Designing an antibody against a ribonuclease P protein

How does an antibody grip a surface that is both charged and greasy? This site on the ribonuclease P protein component from an unclassified Parcubacteria bacterium mixes lysines and arginine with phenylalanines and leucines. Covering hydrocarbon releases water favorably, but covering a charge costs energy unless a partner replaces that water. Every structure and binding effect here is a computed judgment, with nothing measured.

Target: MLPKPHRLNRSKDISHVFQKGRSFFTKILGFKVVKNHLGVSRFGIITSIKVEKRATKRNKIKRRIREIIRLKLPDIKEGYDFLIIALPPIVDKNYQEISETIHQILQKLKLLNK

Starting antibody Fv: VH: EVQLVESGGGLIQPGGSLRLSCAASGLAFDYHDMSWVRQAPGKGLEWVSVINMRGSAEYADSVKGRFTISRDNSKNTLYLQMNSLRAEDTAVYYCARVNIALDSWGQGTLVTVSS VL: DIQMTQSPSSLSASVGDRVTITCQASQDIEDLLNWYQQKPGKAPKLLIYDADSLQTGVPSRFSGSGSGTDFTFTISSLQPEDIATYYCQQDYGDAWTFGQGTRLEIK

This is the structural model for those sequences.
């Protein structure tokens, strides 16, 4: 579970990221990201029936992505709202493949502390 | 491999209308923002419009009120409805995918607006 | 709208030369500046995004730098296949704009 300050769950805030966010997509998942001016980064995770029709399996994908983000949180720049969008090929990927993909996207977007 | 194929270009008189289509394959079309960019013969590139995955759009001032970008995610197709066409709209029109920047482009379709 | 001014408008250089093209924005656009290559009769191709990040599959002789208003694109050692027009483009604003282009020829 992400700590409460890092959760992006309000419909208005999610719509704003869709409207104004910069996008980077790989084959298995993508990010939309926008500055929020709050001093903390917040994360929403999106899966759809097109990725997996069973709710329990969609929730498993969401939990894996949440855990990866939680562990990377100290390394991620603050002050951004993130939407993380799972794509259908993610169902065939293990934890480490998803973790590496998330890291590469954060690197390419220059959203890692360094 | 991402493929974008534009169609619907042609010769039209000033004041006329055309609808361009862009058929997309090799990508998860539903999740990408999509853009139209045009290039008048012998001139540089001009951005026309962008549409996000939920259908919200932005337009260049030069086409605002005359052009409408839209998408049909069930057909993996991007559209540009062009109304009240003018001679200065004569250009090759490119469809492009947004992935940070415009990382995949179609071959373009020519629109000629002439009496 | 944010205006993008490229310099020079055209240039001619020899194979092996270092080539530099500049782009100036009418306001601070952070690092949200992209570079495209367009060969005659072809669609543009993305080379550099976010001022300095090399697109996958693009040769390492291409590079970019800058932030704010002043940006530079460099070809470290010009090759014959680099004959093209090069465009900068900002995606900082709601309306995106391209520079007017730089036509590069081989001497």
């Amino acid at each position: 579970m992400l700590p409460k300050p890092h959760r992006l769950n309000r419909s208005k805030d999610i719509s704003h990221v869709f409207q104004k966010g910069r996008s980077f997509f790989t084959k298995i998942l993508g990010f939309k990201v926008v500055k929020n001016h709050l001093g903390v980064s917040r994360f929403g995770i999106i899966t759809s029936i097109k990725v997996e029709k069973r709710a329990t399996k969609r929730n498993k994908i969401k939990r894996r992505i949440r855990e990866i983000i939680r562990l990377k949180l100290p390394d991620i720049k603050e002050g951004y709202d993130f939407l993380i969008i799972a794509l259908p090929p993610i169902v065939d990927k293990n934890y480490q493949e998803i973790s590496e993909t998330i890291h590469q996207i954060l690197q390419k977007l220059k959203l890692l502390n360094k | 491999e991402v493929q974008l194929v534009e169609s619907g270009g042609g010769l039209i008189q000033p004041g006329g209308s055309l609808r361009l289509s862009c058929a997309a394959s090799g990508l998860a079309f539903d999740y990408h923002d999509m853009s139209w960019v045009r290039q008048a013969p012998g001139k540089g590139l001009e951005w026309v419009s962008v549409i996000n995955m939920r259908g919200s759009a932005e337009y260049a001032d030069s086409v605002k009120g005359r052009f409408t970008i839209s998408r049909d995610n069930s057909k993996n197709t991007l559209y540009l409805q062009m109304n009240s066409l003018r001679a200065e709209d004569t250009a090759v029109y490119y469809c492009a995918r947004v992935n940070i920047a415009l990382d995949s482009w179609g071959q373009g379709t020519l629109v000629t607006v002439s009496s | 709208d944010i205006q993008m001014t490229q310099s020079p408008s055209s240039l001619s250089a020899s194979v092996g030369d270092r080539v530099t093209i500049t782009c100036q924005a009418s306001q601070d656009i952070e690092d949200l500046l992209n570079w495209y290559q367009q060969k005659p009769g072809k669609a543009p191709k993305l080379l550099i995004y976010d001022a300095d990040s090399l697109q996958t599959g693009v040769p390492s002789r291409f590079s970019g730098s800058g932030s704010g208003t002043d940006f530079t694109f460099t070809i470290s050692s010009l090759q014959p296949e680099d004959i093209a027009t090069y465009y900068c483009q900002q995606d900082y604003g709601d309306a995106w704009t391209f520079g007017q282009g730089t036509r590069l020829e081989i001497k």

Numbering is sequential along each chain. Binder residues are marked VH or VL, and the rest are the target's. The starting design is our first running best.

VH Tyr31 packs against Phe25, Ile85 and Leu87, VH Asp33 pairs with Lys32, and VH Asn99 rests on Phe24 and Phe25, hydrogen bonding to the latter's backbone. How do VH tyrosine 31 to leucine, aspartate 33 to glutamine and asparagine 99 to phenylalanine together compare with the running best?

Prediction: They underperform badly, with no reliable pose. An aromatic ring, a charge and a polar amide go at once, so blame cannot be divided.

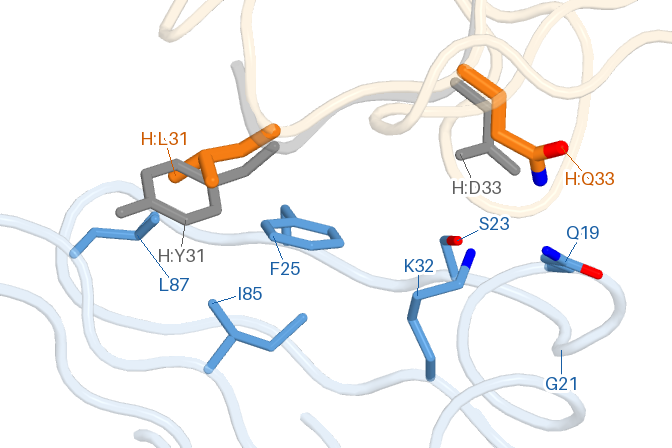
VH tyrosine 31 to leucine and aspartate 33 to glutamine near Phe25 and Lys32, with old side chains gray, new ones orange and target residues blue. Here and below, any dashes link polar atoms that lie close in one sampled model; a bond that most other predictions lack is treated as absent in the text.

VH Asp30 pairs with Lys50, while VH Asn52 grazes Phe18 and Gln19. Would skipping VH aspartate 30 to glutamate with asparagine 52 to glycine mean missing a better binder?

Prediction: No, it binds about the same. The longer acid keeps the salt bridge, and glycine gives up only marginal contact.

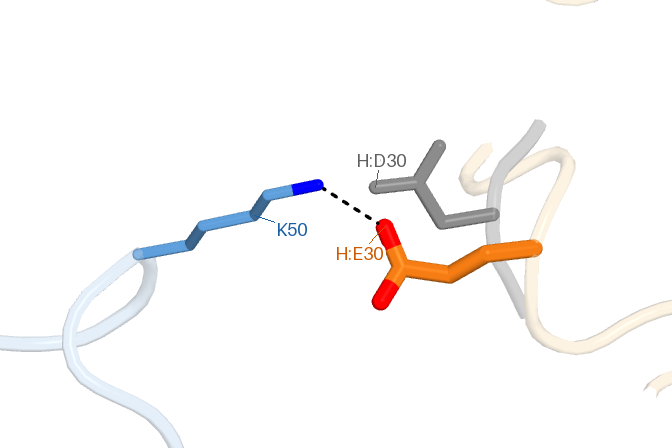
VH aspartate 30 to glutamate beside Lys50.

VH Ser56 hydrogen bonds to Gln19, VL Asp50 pairs with Arg22, and VL Asp52 with Lys110. Does binding improve with VH serine 56 to glutamate and asparagine 99 to leucine, plus VL aspartate 50 to tyrosine and aspartate 52 to tryptophan?

Prediction: No, it declines steeply, and the pose is uncertain. Losing both acids and the amide that holds Phe25 is a plausible cause.

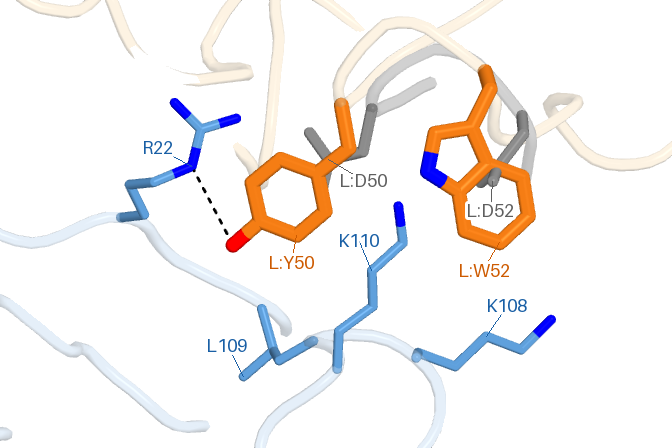
VL aspartate 50 to tyrosine and aspartate 52 to tryptophan near Arg22 and Lys110.

VH Arg54 lies against Phe18, VH Ile100 contacts Phe24 and Leu109 and bonds backbone to backbone with Ser23, and VL Leu32 brushes Arg22. Is the complex more or less stable with VH arginine 54 to glutamine, serine 56 to threonine and isoleucine 100 to leucine, plus VL leucine 32 to phenylalanine?

Prediction: Less stable. VH Leu100 adds a backbone hydrogen bond to Arg22, which VL Phe32 also covers, but VH Gln54 and Thr56 hardly reach the target. Loosening around Phe18 and Gln19 may outweigh the gains.

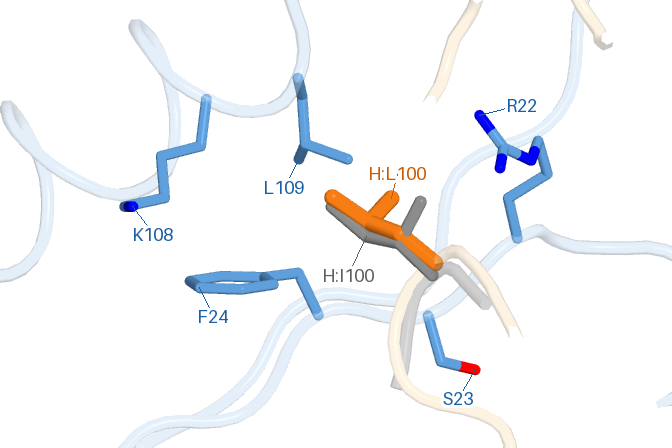
VH isoleucine 100 to leucine near Arg22, Ser23 and Phe24.

VH Glu58 has no lasting target contact. Do we gain, keep or lose binding with VH glutamate 58 to aspartate, serine 56 to threonine and isoleucine 100 to leucine, plus VL leucine 32 to phenylalanine?

Prediction: We lose a great deal, and no dependable pose emerges. The known contacts do not explain so large a drop.

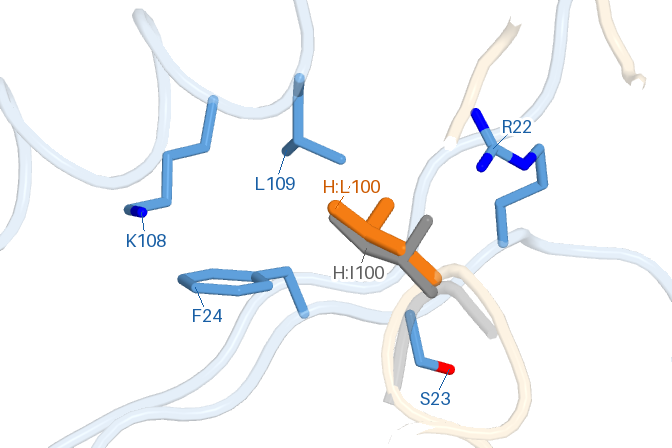
VH isoleucine 100 to leucine beside Phe24 and Leu109.

Return to the residues facing Phe18, Phe24 and Arg22. What do VH arginine 54 to valine and isoleucine 100 to alanine, with VL aspartate 50 to glutamate, do to affinity?

Prediction: They reduce it. VH Val54 still meets Phe18, VL Glu50 keeps the salt bridge, and VL Asp91 adds another to Arg22. But VH Ala100 loses Leu109, perhaps leaving that hydrophobic patch underfilled.

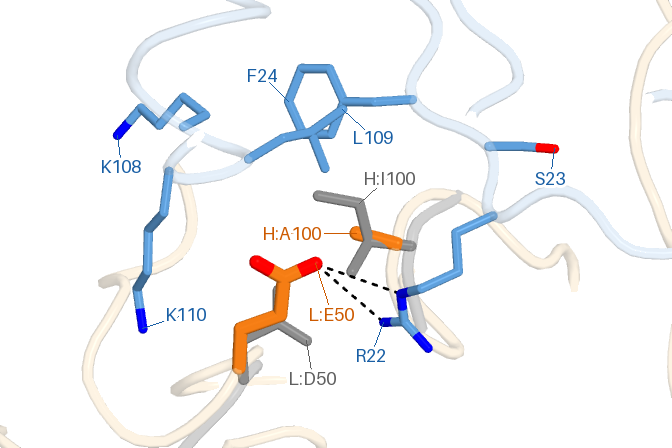
VH isoleucine 100 to alanine and VL aspartate 50 to glutamate near Arg22, Phe24 and Leu109.

VH Ala28 touches Leu87, and the framework residue VL Tyr49 skims Lys108. How should we rate VH alanine 28 to tyrosine, arginine 54 to tryptophan and asparagine 99 to alanine, with VL tyrosine 49 to aspartate?

Prediction: Far below the running best, without a trustworthy pose. The new rings may crowd the interface, and alanine cannot supply the amide's hydrogen bond.

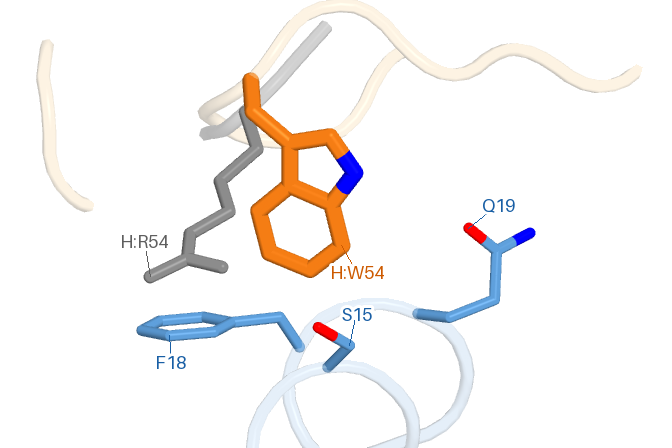
VH arginine 54 to tryptophan, overlaid on the running best's pose near Phe18 and Gln19.

Consider again the residues facing Lys50, Phe24 and Lys108. Would dropping VH aspartate 30 to glutamate and isoleucine 100 to leucine, with VL tyrosine 49 to proline, cost us a better binder?

Prediction: Yes, it binds better, and all three carry forward. VH Glu30 keeps Lys50, while VH Leu100 packs against Phe24 and Lys108 and bonds through its backbone to Arg22. VL Pro49 only grazes Lys108. VL Asp91 gains Arg22 and VH Asn52 bonds to Gln19, although VH Ala28 slips from Leu87. The interface may be settling differently, but no single mutation earns the credit.

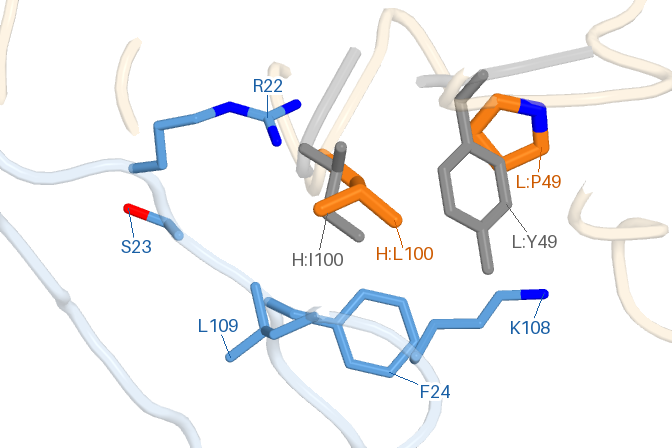
VH isoleucine 100 to leucine and VL tyrosine 49 to proline near Phe24 and Lys108.

VL Asp31 pairs with Lys110, and VH Ser56 still bonds to Gln19. Is binding improved by VH serine 56 to threonine with VL aspartate 31 to glutamate?

Prediction: No, it is on a par, so neither is adopted. Both contacts survive, presumably because hydroxyl and carboxylate are preserved.

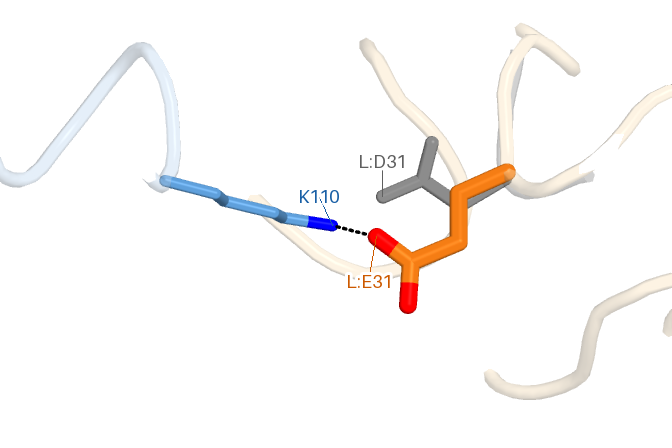
VL aspartate 31 to glutamate beside Lys110.

VH Ala28 now hardly meets Leu87, while VH Leu100 holds Arg22 and Phe24. Would VH alanine 28 to valine with leucine 100 to isoleucine steady or weaken the complex?

Prediction: Weaken it. Valine reaches Leu87 and isoleucine regains Leu109, but Arg22 loses its bonds to the VH backbone and VL Asp91. Isoleucine branches nearer the backbone, which may suit this arrangement less.

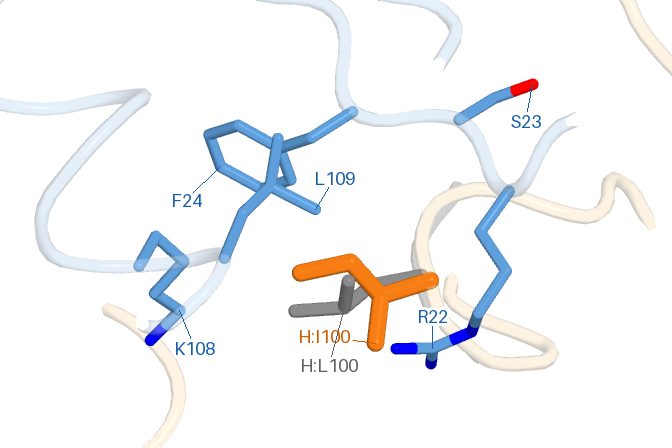
VH leucine 100 to isoleucine near Arg22, Phe24 and Leu109.

VL Leu54 makes a backbone hydrogen bond to Lys108, near the acids holding Arg22 and Lys110. Is binding kept, gained or lost with VH leucine 100 to phenylalanine plus VL aspartate 50 to tyrosine, aspartate 52 to glutamine and leucine 54 to isoleucine?

Prediction: Much is lost. VL Tyr50 packs broadly and hydrogen bonds to Arg22, but both acids' salt bridges vanish, as do the backbone bonds from VH 100 to Arg22 and VL 54 to Lys108. Packing apparently cannot replace this polar network.

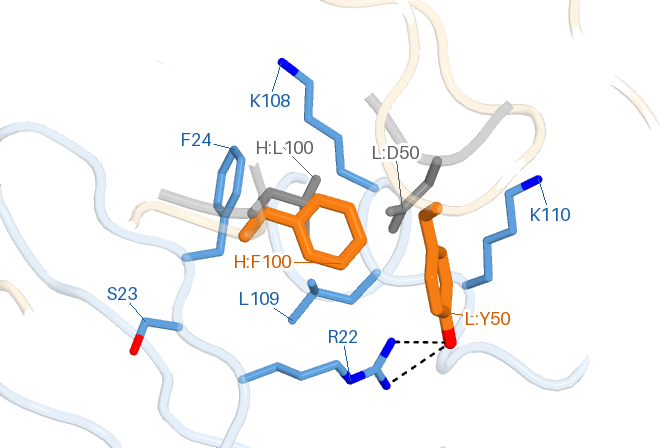
VH leucine 100 to phenylalanine and VL aspartate 50 to tyrosine near Arg22, Phe24 and Lys110.

VH His32 leans on Phe25, and VL Asp94 has no regular partner. What happens to affinity with VH histidine 32 to tyrosine and VL aspartate 94 to tyrosine?

Prediction: It rises, and both join the running best. VH Tyr32 keeps Phe25, while VL Tyr94 lies against Lys20, which now pairs with VH Glu58. VH Tyr31 adds Pro88 and VH Met53 adds Ile85. This broader contact seems to outweigh hydrogen bonds lost to Gln19 and Arg22.

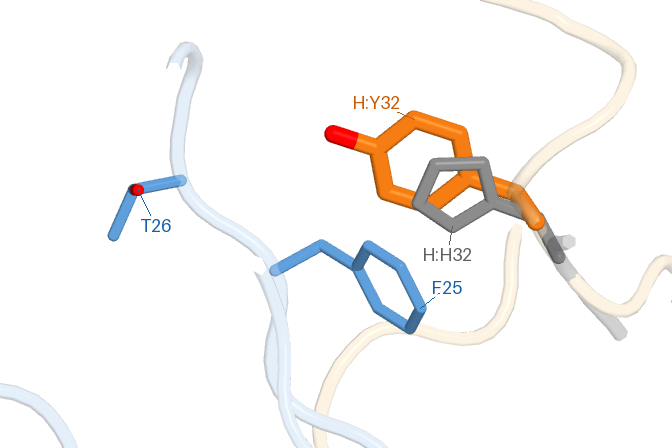
VH histidine 32 to tyrosine near Phe25 and Thr26.

VH Tyr31 and Tyr32 now both meet Phe25. How does VH tyrosine 31 to phenylalanine with tyrosine 32 to phenylalanine measure up?

Prediction: It falls far short. Both rings still meet Phe25, though VH Phe31 loses Pro88. Only the hydroxyls are removed, so at least one seems important, for reasons the contacts do not fully reveal.

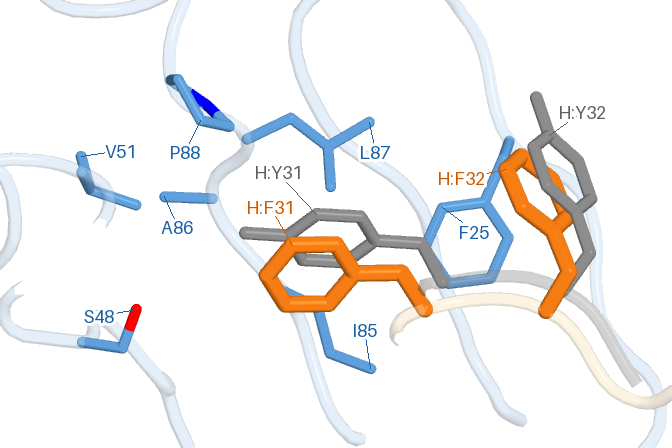
VH tyrosine 31 to phenylalanine and tyrosine 32 to phenylalanine near Phe25, Leu87 and Pro88.

At the same pair, would passing over VH tyrosine 31 to phenylalanine with tyrosine 32 to lysine forfeit a better binder?

Prediction: No, binding drops sharply. VH Lys32 reaches Phe25, but the Pro88 contact goes and VH Met53 leaves the target's Lys32. Added positive charge may hurt, though the shared VH Phe31 could explain both declines.

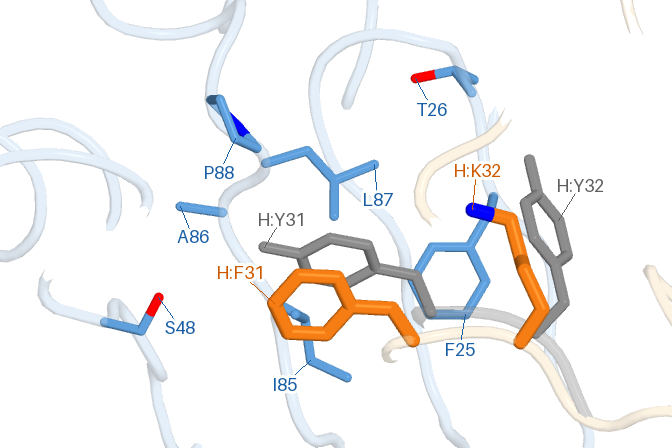
VH tyrosine 31 to phenylalanine and tyrosine 32 to lysine near Phe25, Thr26 and Pro88.

Recall that VH Asp33 pairs with Lys32 and VL Asp52 with Lys110. Does VH aspartate 33 to serine with VL aspartate 52 to asparagine improve binding?

Prediction: No, it declines greatly. Serine finds no stable partner, asparagine offers Lys110 only a neutral hydrogen bond, and contacts with Pro88, Ile85 and Lys20 fall away elsewhere. Charge probably matters at one or both positions.

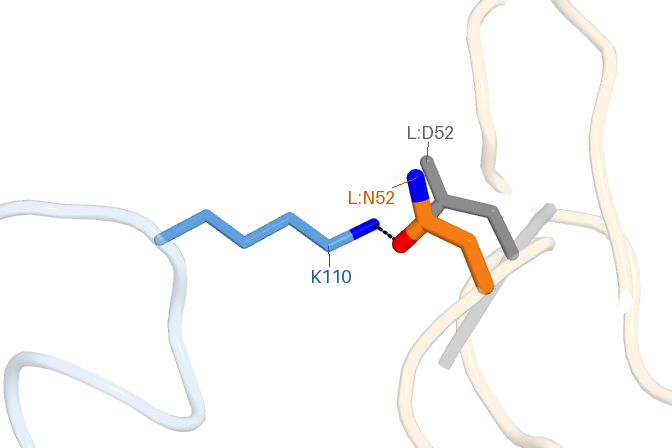
VL aspartate 52 to asparagine beside Lys110.

VL Glu30 pairs with Lys35. How stable is the complex with VL glutamate 30 to proline plus, over Phe25, VH tyrosine 31 to leucine and tyrosine 32 to leucine?

Prediction: Far less stable. Both leucines touch Phe25, but VH Leu31 loses Ile85, Leu87 and Pro88, and the salt bridges to Lys35 and Lys32 disappear. Leucine probably cannot span this patch as tyrosine does.

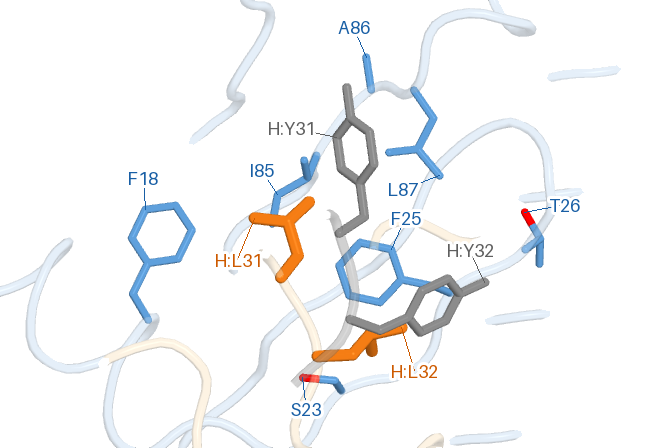
VH tyrosine 31 to leucine and tyrosine 32 to leucine near Phe25, Ile85 and Leu87.

VH Ala28 and Ser56 now just brush Leu87 and Gln19, VL Asp31 pairs with Lys110, and VL Gly93 lacks a partner. Do VH alanine 28 to leucine and serine 56 to threonine, with VL aspartate 31 to phenylalanine and glycine 93 to aspartate, gain, keep or lose binding?

Prediction: They gain, and all four carry forward. VH Leu28 packs against Leu87, VH Thr56 against Gln19, and VL Phe31 against Arg22 and Lys110, while VL Asp93 makes no lasting contact. Trading a salt bridge for a ring may work because VL Asp52 still pairs with Lys110, but the contributions cannot be separated.

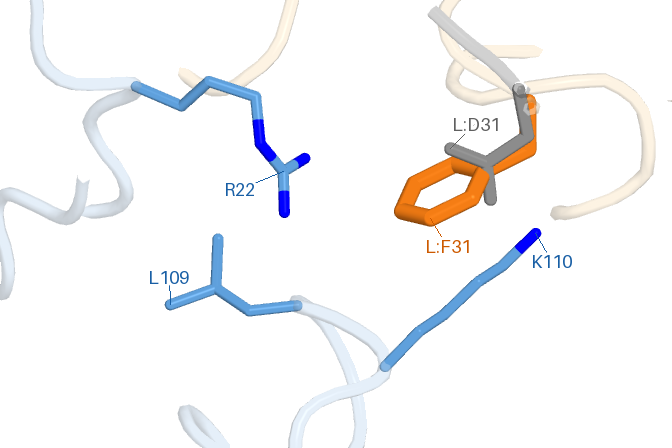
VL aspartate 31 to phenylalanine near Arg22 and Lys110.

VH Arg54 still rests on Phe18, and VH Asn99 on Phe24 and Phe25. What do VH arginine 54 to tyrosine and asparagine 99 to leucine do to affinity?

Prediction: They cut it severely, leaving no credible pose. Every mutant replacing VH Asn99 behaves this way, implicating its hydrogen bond to the Phe25 backbone, though it is never changed alone.

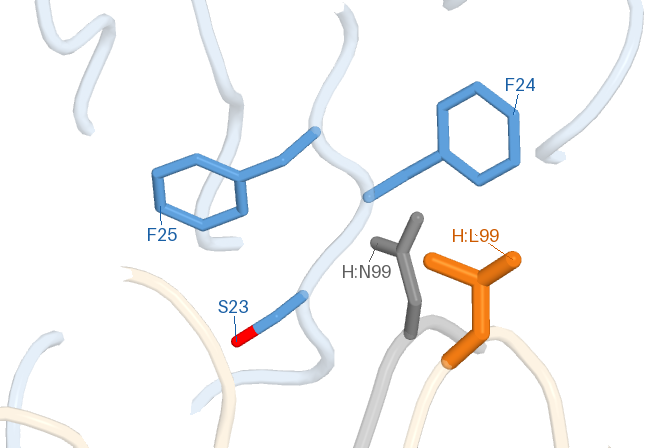
VH asparagine 99 to leucine near Phe24 and Phe25.

The overall best is the mutant that introduces VH Leu28 and Thr56 with VL Phe31 and Asp93, retaining VH Glu30, Tyr32 and Leu100 and VL Pro49 and Tyr94. It has a well-defined modelled interface and is predicted to bind far better than the start.

Final design: VH: EVQLVESGGGLIQPGGSLRLSCAASGLLFEYYDMSWVRQAPGKGLEWVSVINMRGTAEYADSVKGRFTISRDNSKNTLYLQMNSLRAEDTAVYYCARVNLALDSWGQGTLVTVSS VL: DIQMTQSPSSLSASVGDRVTITCQASQDIEFLLNWYQQKPGKAPKLLIPDADSLQTGVPSRFSGSGSGTDFTFTISSLQPEDIATYYCQQDYDYAWTFGQGTRLEIK

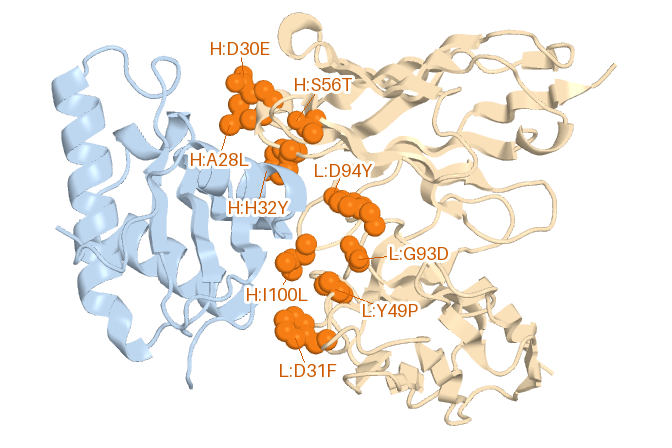
The whole final complex, with the target pale blue, the binder pale orange and side chains that differ from the start as orange spheres.

So what does this target want? With the caution that mutations always come in groups, the predictions favor a hydrophobic center with specific polar anchors. That means tyrosines at VH 31 and 32 over Phe25, asparagine at VH 99 for its backbone, and leucine at VH 100 against Phe24. Around them, they favor acids at VH 33 for Lys32, VL 50 for Arg22 and VL 52 for Lys110, with either acid serving at VH 30 for Lys50. The edges accept added packing from leucine at VH 28 and aromatic rings at VL 31 and 94. They argue against replacing VH Asn99 or Arg54, stripping the tyrosine hydroxyls, or neutralizing the anchoring acids.